The surface that the binder covers is a strip of β-strands edged by loops, and it mixes two characters. Greasy side chains offer places to bury nonpolar groups, while charged ones, both basic and acidic, call for partners of opposite charge. It belongs to a bacterial ParE-like toxin domain-containing protein. The binder is a nanobody, a single antibody domain that reaches its target mainly through three loops, CDR1, CDR2 and CDR3. Structures and outcomes here all come from computation, and none has been measured in the laboratory.

Target sequence: MTSDTTREFRRRLAALSPDVRAYARRAYARWMRDPWHPSLQFKTIHQTLPIYSVRIGLHWRAIGVKRDDMIVWFWIGSHKHYDQKVEQLRRTQ

Starting nanobody: EVQLQESGGGLVQAGGSLRLSCAASGRTLSSFTVGWFRQAPGKEREFVAEIIWLVGYTYYADSVKGRFTISRDNAKNTVYLQMNSLKPEDTAVYYCAARYTSSTDYRYWGQGTQVTVSS

Residues are numbered sequentially along each chain. On the target, the strands contribute D4, T5, I51, V65, K66, R67, M70, V72 and F74, and the loops T6, L49, P50, D68, T92 and Q93. In the starting model, the binder's CDR2 does much of the work: E50 forms a salt bridge with target R67, I52 and V55 cover V65 and its neighbours, L54 meets I51, Y59 lies on R67, and Y57 hydrogen-bonds to D4 while resting on M70 and V72. In CDR1, S30 hydrogen-bonds to the backbone of Q93. In CDR3, R99 pairs with D68 despite sitting near the like-charged R67, and T101 and S102 touch P50. This design is the first template. Each step tests replacements on the current template, which changes only when a step improves on it.

Problem: G56D/Y106F adds a negative charge in CDR2 and removes a hydroxyl in CDR3. What does the pair do?

Solution: The step is predicted to be neutral, and the template stays. Neither position has a steady target contact before or after, which fits the small effect. Nearby, S31 gains a hydrogen bond to the backbone of Q93, while L54 loses I51.

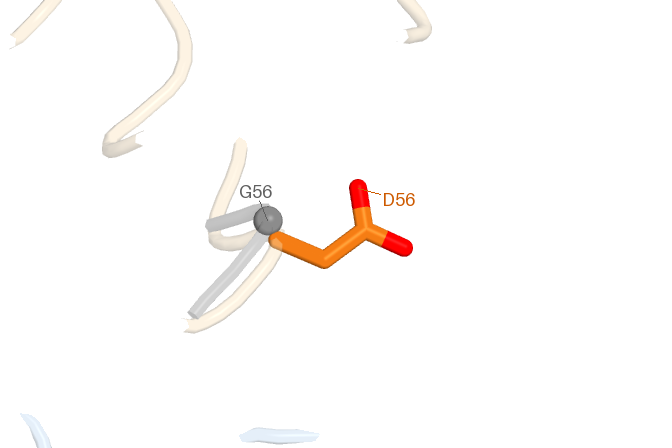
Close-up of G56D, old side chain gray and new one orange, with no target residue near enough to be drawn. The close-ups each come from a single predicted structure, whose polar contacts are dashed; some don't hold up in repeat predictions, and the text doesn't count them.

Problem: E50R/R99K reverses a charge in CDR2 and swaps one basic residue for another in CDR3. Can the interface absorb both?

Solution: The pair is predicted to be strongly deleterious, so it is dropped. In the template, E50 pairs with target R67 and R99 with D68. The model cannot place the variant reliably, so its contacts are unknown. A likely reason is that R50 would bring positive charge towards R67, though the share of R99K is not isolated.

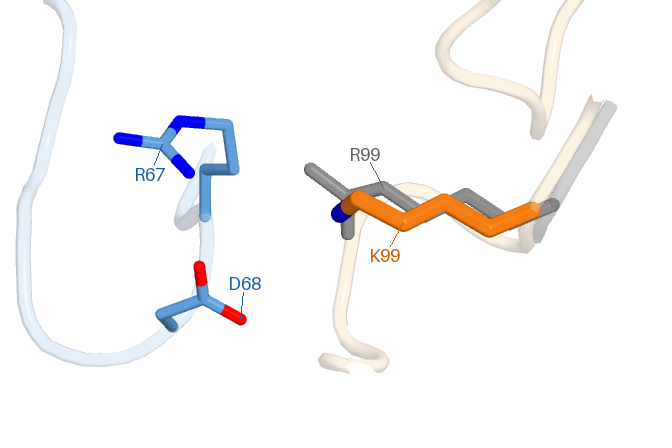
Close-up of R99K, with target residues R67 and D68.

Problem: E50D/S102G shortens an acid in CDR2 and strips the side chain from a CDR3 serine. Is either loss of size costly?

Solution: This step is superior by the score, and the double variant becomes the template. D50 keeps the salt bridge with target R67, while G102 only grazes P50, where S102 had rested more firmly. The contacts do not explain the gain, and the two replacements are not separated.

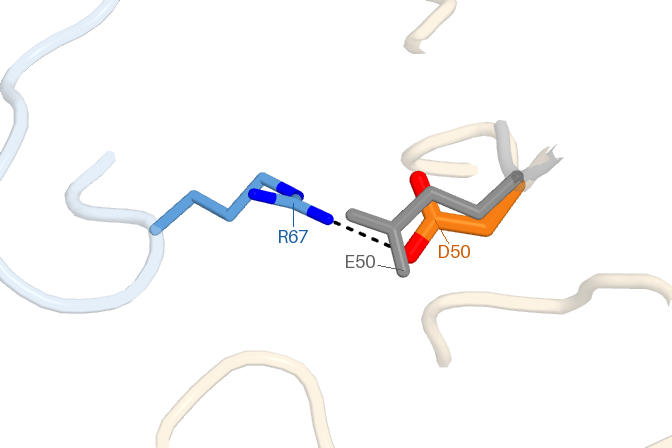
Close-up of E50D, with target residue R67.

Problem: S30N/Y57S enlarges a polar CDR1 residue and cuts a large aromatic in CDR2 down to a small one. What follows?

Solution: Predicted binding is greatly diminished, and the template stays. Y57 had hydrogen-bonded to target D4 and covered D4, M70 and V72; S57 merely brushes T6 and V72. N30 trades a hydrogen bond to the backbone of Q93 for contact with T92. The lost aromatic surface probably matters, even though Y59 picks up D4 and M70.

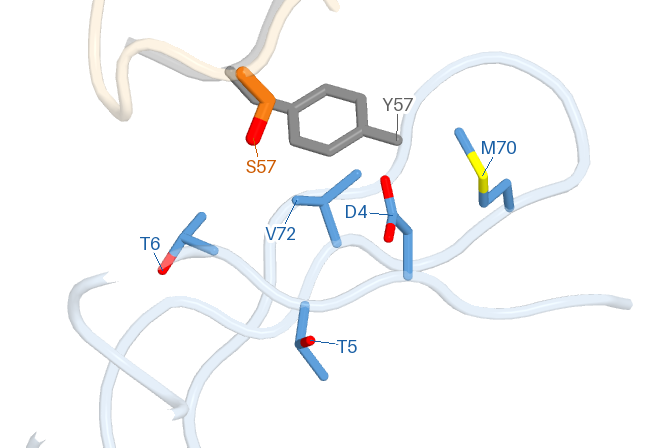
Close-up of Y57S, with target residues D4, T5, T6, M70 and V72.

Problem: S30K/S31E puts a positive and a negative charge side by side in CDR1. Does the loop tolerate them?

Solution: The pair is predicted to be harmless, no better and no worse, so it is not carried forward. Both serines had hydrogen-bonded to the backbone of target Q93. K30 now bonds to the backbone of L89 and R91, and E31 bonds to T48 and lies on L49. New polar contacts may simply offset the old ones.

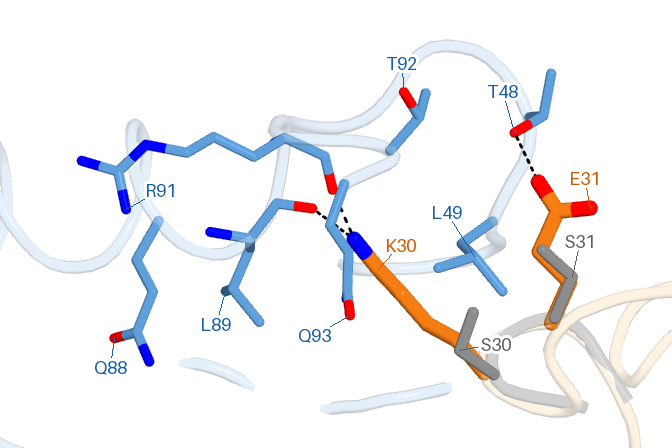
Close-up of S30K and S31E, with target residues T48, L49, Q88, L89, R91, T92 and Q93.

Problem: T28L/T104D places a greasy side chain in CDR1 and an acid in CDR3. Does either find a use?

Solution: The step is predicted to be harmful, and the template stays. T28 had only grazed target Q93 and T104 only grazed D68; both replacements lose even that. An acid at 104 would face the like charge of D68, a plausible cost, but T28L may contribute too.

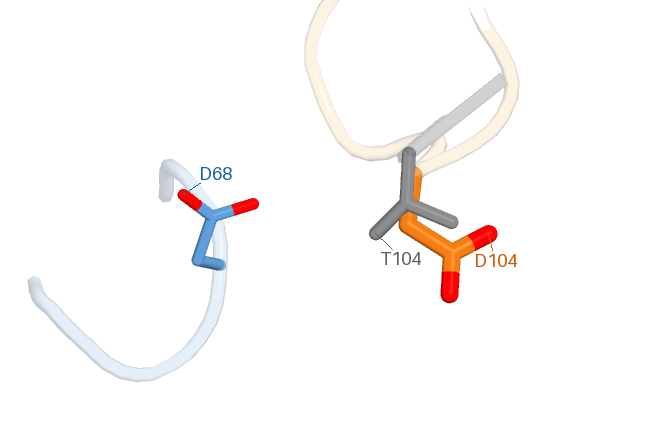
Close-up of T104D, with target residue D68.

Problem: S30W/T104H brings a large aromatic into CDR1 and a ring into CDR3. Does more bulk mean more binding?

Solution: By prediction the pair is neutral, and the template is unchanged. W30 covers target L49, T92 and Q93 and hydrogen-bonds to the backbone of T92, where S30 had bonded to that of Q93. H104 touches D68 as lightly as T104 did. L54 loses L89, which might offset some of the added contact.

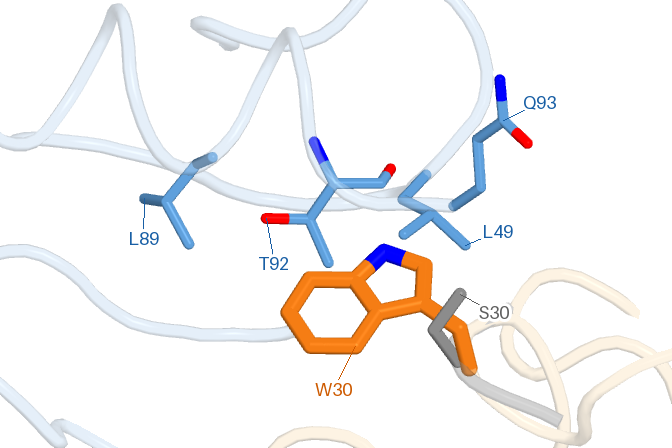
Close-up of S30W, with target residues L49, L89, T92 and Q93.

Problem: S30Q/I52Q sets a longer polar side chain in CDR1 and replaces a nonpolar one in CDR2 with an amide. How does the interface respond?

Solution: It is far inferior by the score, and the template stays. I52 had covered target V65 and R67, and S30 had bonded to the backbone of Q93. No reliable placement emerges for the variant. Putting a polar group where I52 met V65 is a likely cost, though the pair leaves that unproven.

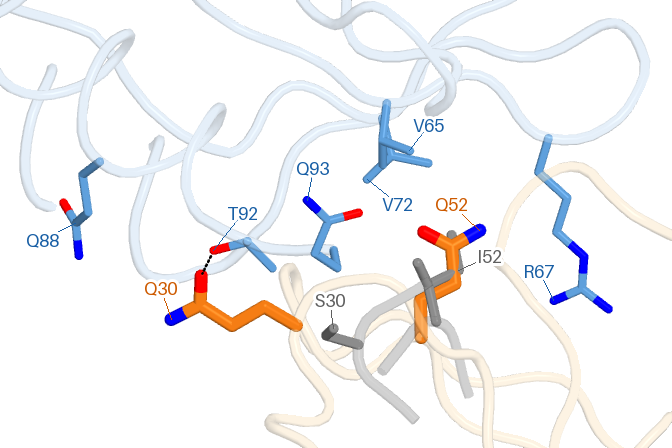
Close-up of S30Q and I52Q, with target residues V65, R67, V72, Q88, T92 and Q93.

Problem: S31T/T101I adds a methyl group in CDR1 and turns a CDR3 threonine fully nonpolar. Do these small changes register?

Solution: They are predicted to boost binding, and the pair joins the template. T31 gives up S31's hydrogen bond to the backbone of target Q93 but rests on L49, T92 and Q93. I101 settles on P50, which T101 had only grazed along with V65 and K66. Added nonpolar surface is a reasonable explanation, even with I52 losing V65; neither replacement is tested alone.

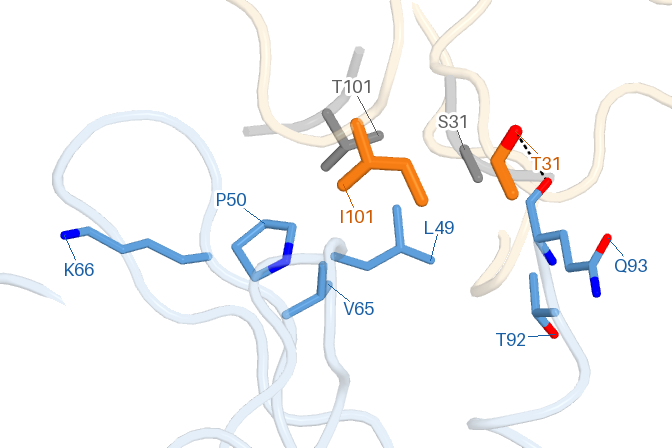
Close-up of S31T and T101I, with target residues L49, P50, V65, K66, T92 and Q93.

Problem: D50A/Y59F removes a charge and a hydroxyl, both from CDR2. Which groups were needed?

Solution: The step is predicted to be highly deleterious and is not kept. D50's salt bridge with target R67 disappears, and A50 has no steady contact. F59 still covers R67 and adds M70, so the missing charge is the likelier culprit, by inference.

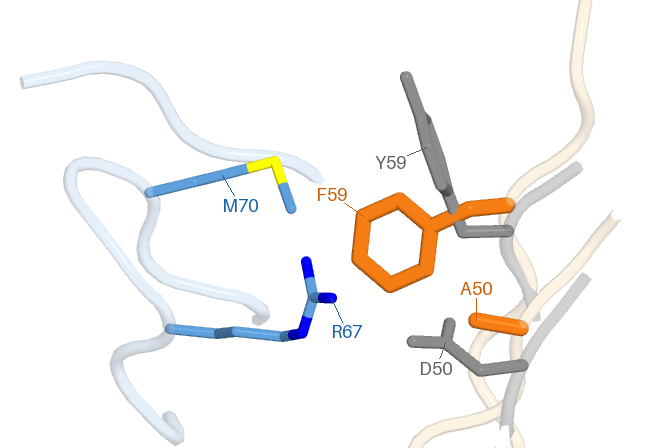
Close-up of D50A and Y59F, with target residues R67 and M70.

Problem: T33I/G102S makes a CDR1 residue nonpolar and restores the original CDR3 serine. What changes?

Solution: The pair is predicted to be beneficial and becomes the template. T33 had no steady target contact, whereas I33 lies against R67, whose side chain has a nonpolar stem. S102 grazes P50 just as G102 did. I101 also gains V65, while T31 loses Q93. The contacts point to I33, without isolating it.

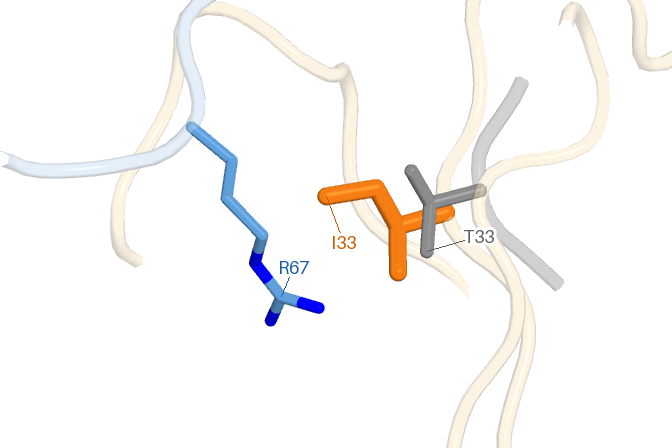
Close-up of T33I, with target residue R67.

Problem: L54H/Y57H installs two histidines in CDR2. Can a smaller, more polar ring stand in for tyrosine?

Solution: Predicted binding drops sharply, so the template stays. H57 keeps the hydrogen bond to target D4 and the contacts with T6 and V72, but no longer covers D4 or M70. L54's light touches on I51 and T92 become a light touch on L89. Reduced aromatic coverage may explain much of it.

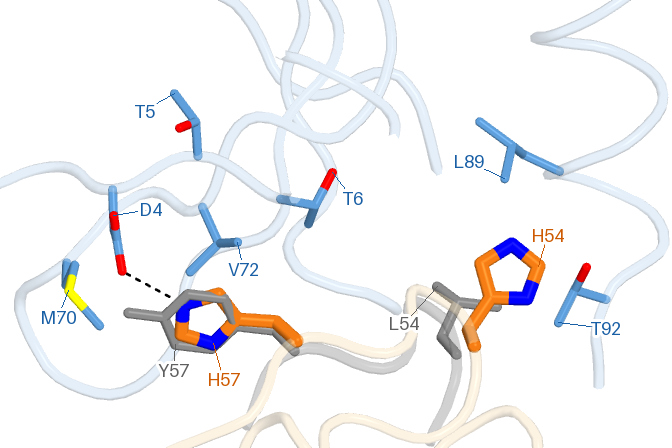
Close-up of L54H and Y57H, with target residues D4, T5, T6, M70, V72, L89 and T92.

Problem: V55I/I101A enlarges a nonpolar residue in CDR2 and shrinks one in CDR3. Do they balance?

Solution: They do not: the step is inferior by the score and is set aside. I55 keeps target V65 and F74, gaining V72 but losing T6. A101 keeps P50 but loses V65, as expected of a smaller side chain. That loss may be the cause, though V55I is not cleared.

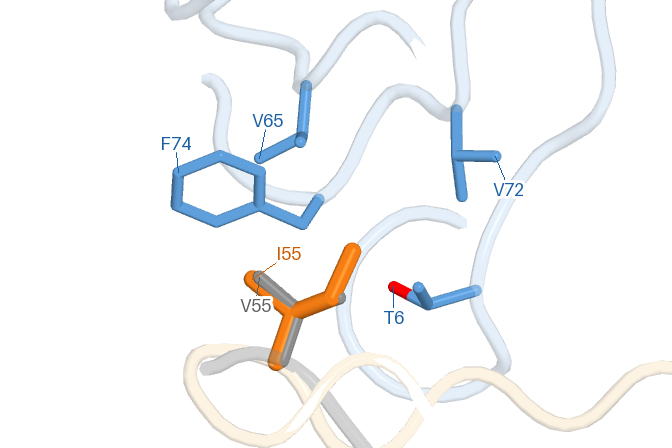
Close-up of V55I, with target residues T6, V65, V72 and F74.

Problem: I33S/T104V makes a CDR1 position polar and a CDR3 position nonpolar. Is a hydrogen bond worth a greasy contact?

Solution: The step is predicted to be deleterious, and the template is retained. S33 hydrogen-bonds to target R67 where I33 had lain against it, and I101 loses V65. V104 grazes D68 much as T104 did. The lost nonpolar contact probably outweighs the new bond, but the pair is unresolved.

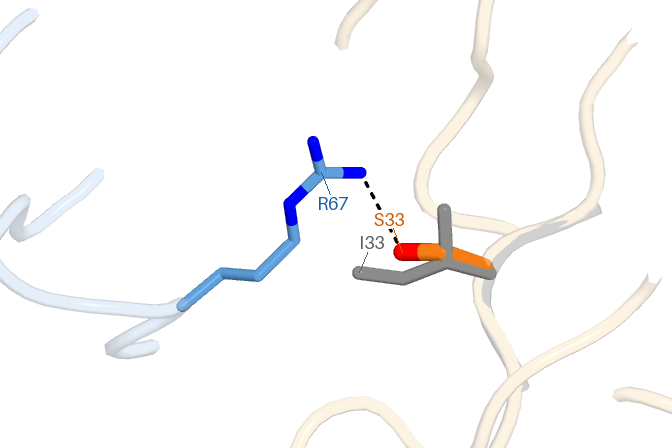
Close-up of I33S, with target residue R67.

Problem: D50N/T104V keeps the size of a CDR2 side chain but removes its charge, and again makes 104 nonpolar. Is shape enough?

Solution: This is predicted to be severely harmful, and the template stands. D50 had its salt bridge with target R67, and T104 a light touch on D68; the variant has no dependable placement. An amide cannot supply the negative charge R67 was paired with, which is the likely problem.

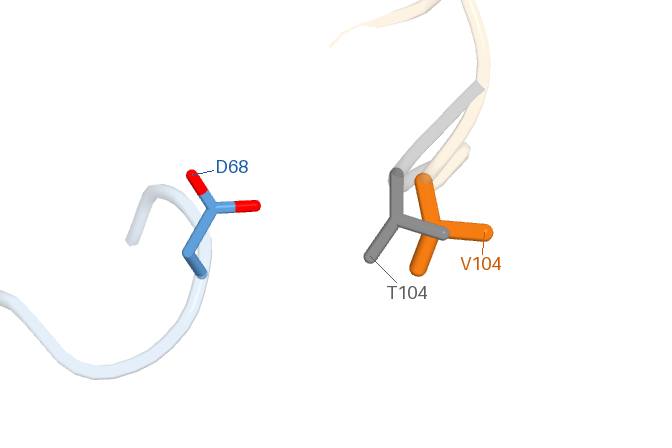
Close-up of T104V laid onto the earlier design's pose, with target residue D68.

Problem: S30P/Y57W puts a rigid residue in CDR1 and a larger aromatic in CDR2. Does a bigger ring serve?

Solution: The pair is predicted to be strongly deleterious and goes no further. The whole binding pose shifts. W57 leaves D4, T6, M70 and V72 on the target for I63, F74, W75 and K85, and P30 loses S30's faint contacts with T92 and Q93. Tryptophan's extra bulk may not fit the original site.

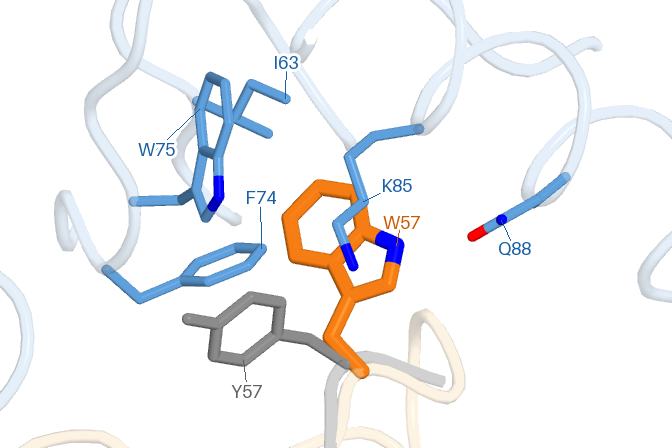
Close-up of Y57W, with the old binder laid onto the new pose and target residues I63, F74, W75, K85 and Q88.

Problem: V55L/Y57F lengthens a nonpolar CDR2 side chain and takes only the hydroxyl from its aromatic neighbour. How much can that matter?

Solution: A great deal, by prediction: binding is strongly diminished, and the template stays. F57 loses the hydrogen bond to target D4 and the contacts with D4 and M70, though it reaches V65 and F74. L55 keeps V65 and F74 but loses T6. I52 also loses R67, and I101 loses V65. The missing hydroxyl is a likely contributor, not a proven sole cause.

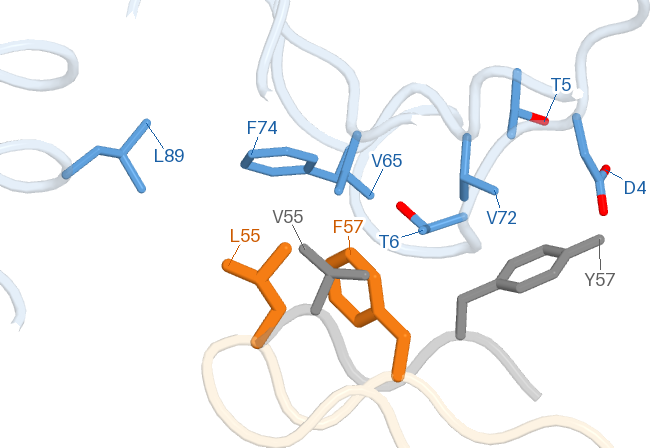
Close-up of V55L and Y57F, with target residues D4, T5, T6, V65, V72, F74 and L89.

Problem: L54D/R99V adds an acid in CDR2 and removes a base from CDR3. Does the interface accept the new charge balance?

Solution: It is far inferior by the score, and the template is kept. L54 had only brushed target I51 and T92, but R99 had a salt bridge with D68 that valine cannot make. The variant finds no trustworthy pose, so the loss cannot be assigned to either replacement.

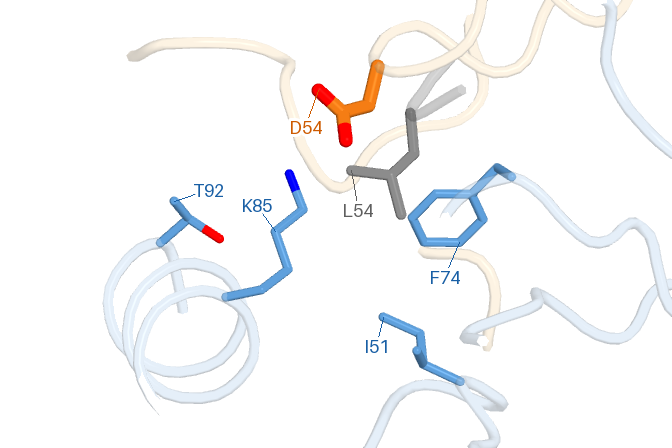
Close-up of L54D, with target residues I51, F74, K85 and T92.

Problem: D50Y/V55N trades an acid for an aromatic and a nonpolar side chain for an amide, both in CDR2. Can new chemistry take over?

Solution: The step is predicted to be markedly harmful, and the template remains. D50 had paired with target R67, and V55 had covered T6, V65 and F74. The new arrangement cannot be modelled with confidence. Losing a charge and a nonpolar contact together is a plausible explanation.

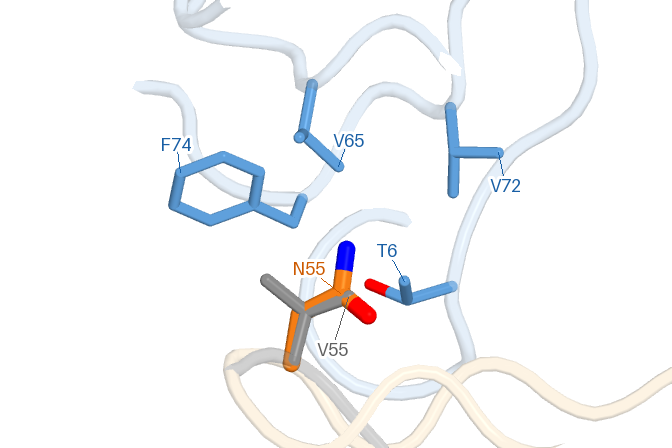
Close-up of V55N laid onto the earlier design's pose, with target residues T6, V65, V72 and F74.

The overall best is therefore the template formed at the T33I/G102S step. It differs from the start by E50D/S31T/T33I/T101I and is predicted to bind far better.

Final design: EVQLQESGGGLVQAGGSLRLSCAASGRTLSTFIVGWFRQAPGKEREFVADIIWLVGYTYYADSVKGRFTISRDNAKNTVYLQMNSLKPEDTAVYYCAARYISSTDYRYWGQGTQVTVSS

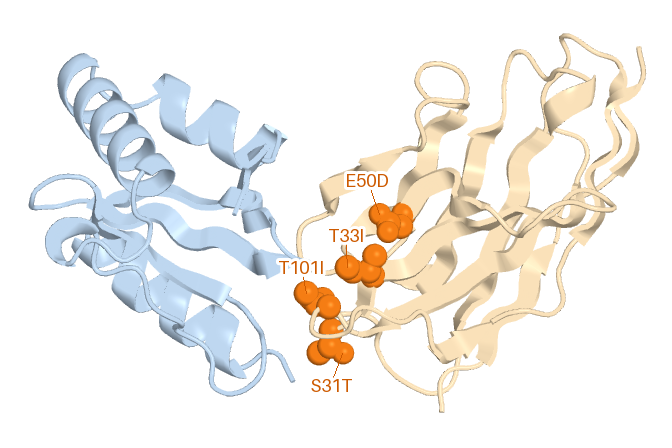
The whole final complex, target pale blue and binder pale orange, with the side chains that differ from the start as orange spheres.

The predictions favor a binder that answers this target's mixed surface in kind. Position 50 should carry an acid for target R67: aspartate and glutamate both make the salt bridge, while arginine, alanine, asparagine and tyrosine all came with large predicted losses. Position 57 favors tyrosine, which combines a hydrogen bond to D4 with broad coverage; serine, histidine, tryptophan and phenylalanine all fared far worse, each alongside another change.

Nonpolar side chains suit positions 33, 52, 55 and 101, where they cover R67, V65, F74 and P50. Isoleucine looks good at 33 and 101, and valine at 55, but these readings rest on paired replacements. Keeping arginine at 99, opposite D68, is sensible, though its value is not isolated.

Position 30 looks more forgiving, since lysine and tryptophan appeared in neutral pairs, and 102 accepts glycine or serine in improved designs. What to avoid is losing the negative charge at 50, placing polar groups in the nonpolar contacts, and assuming that a larger side chain or one new hydrogen bond will repay a lost fit.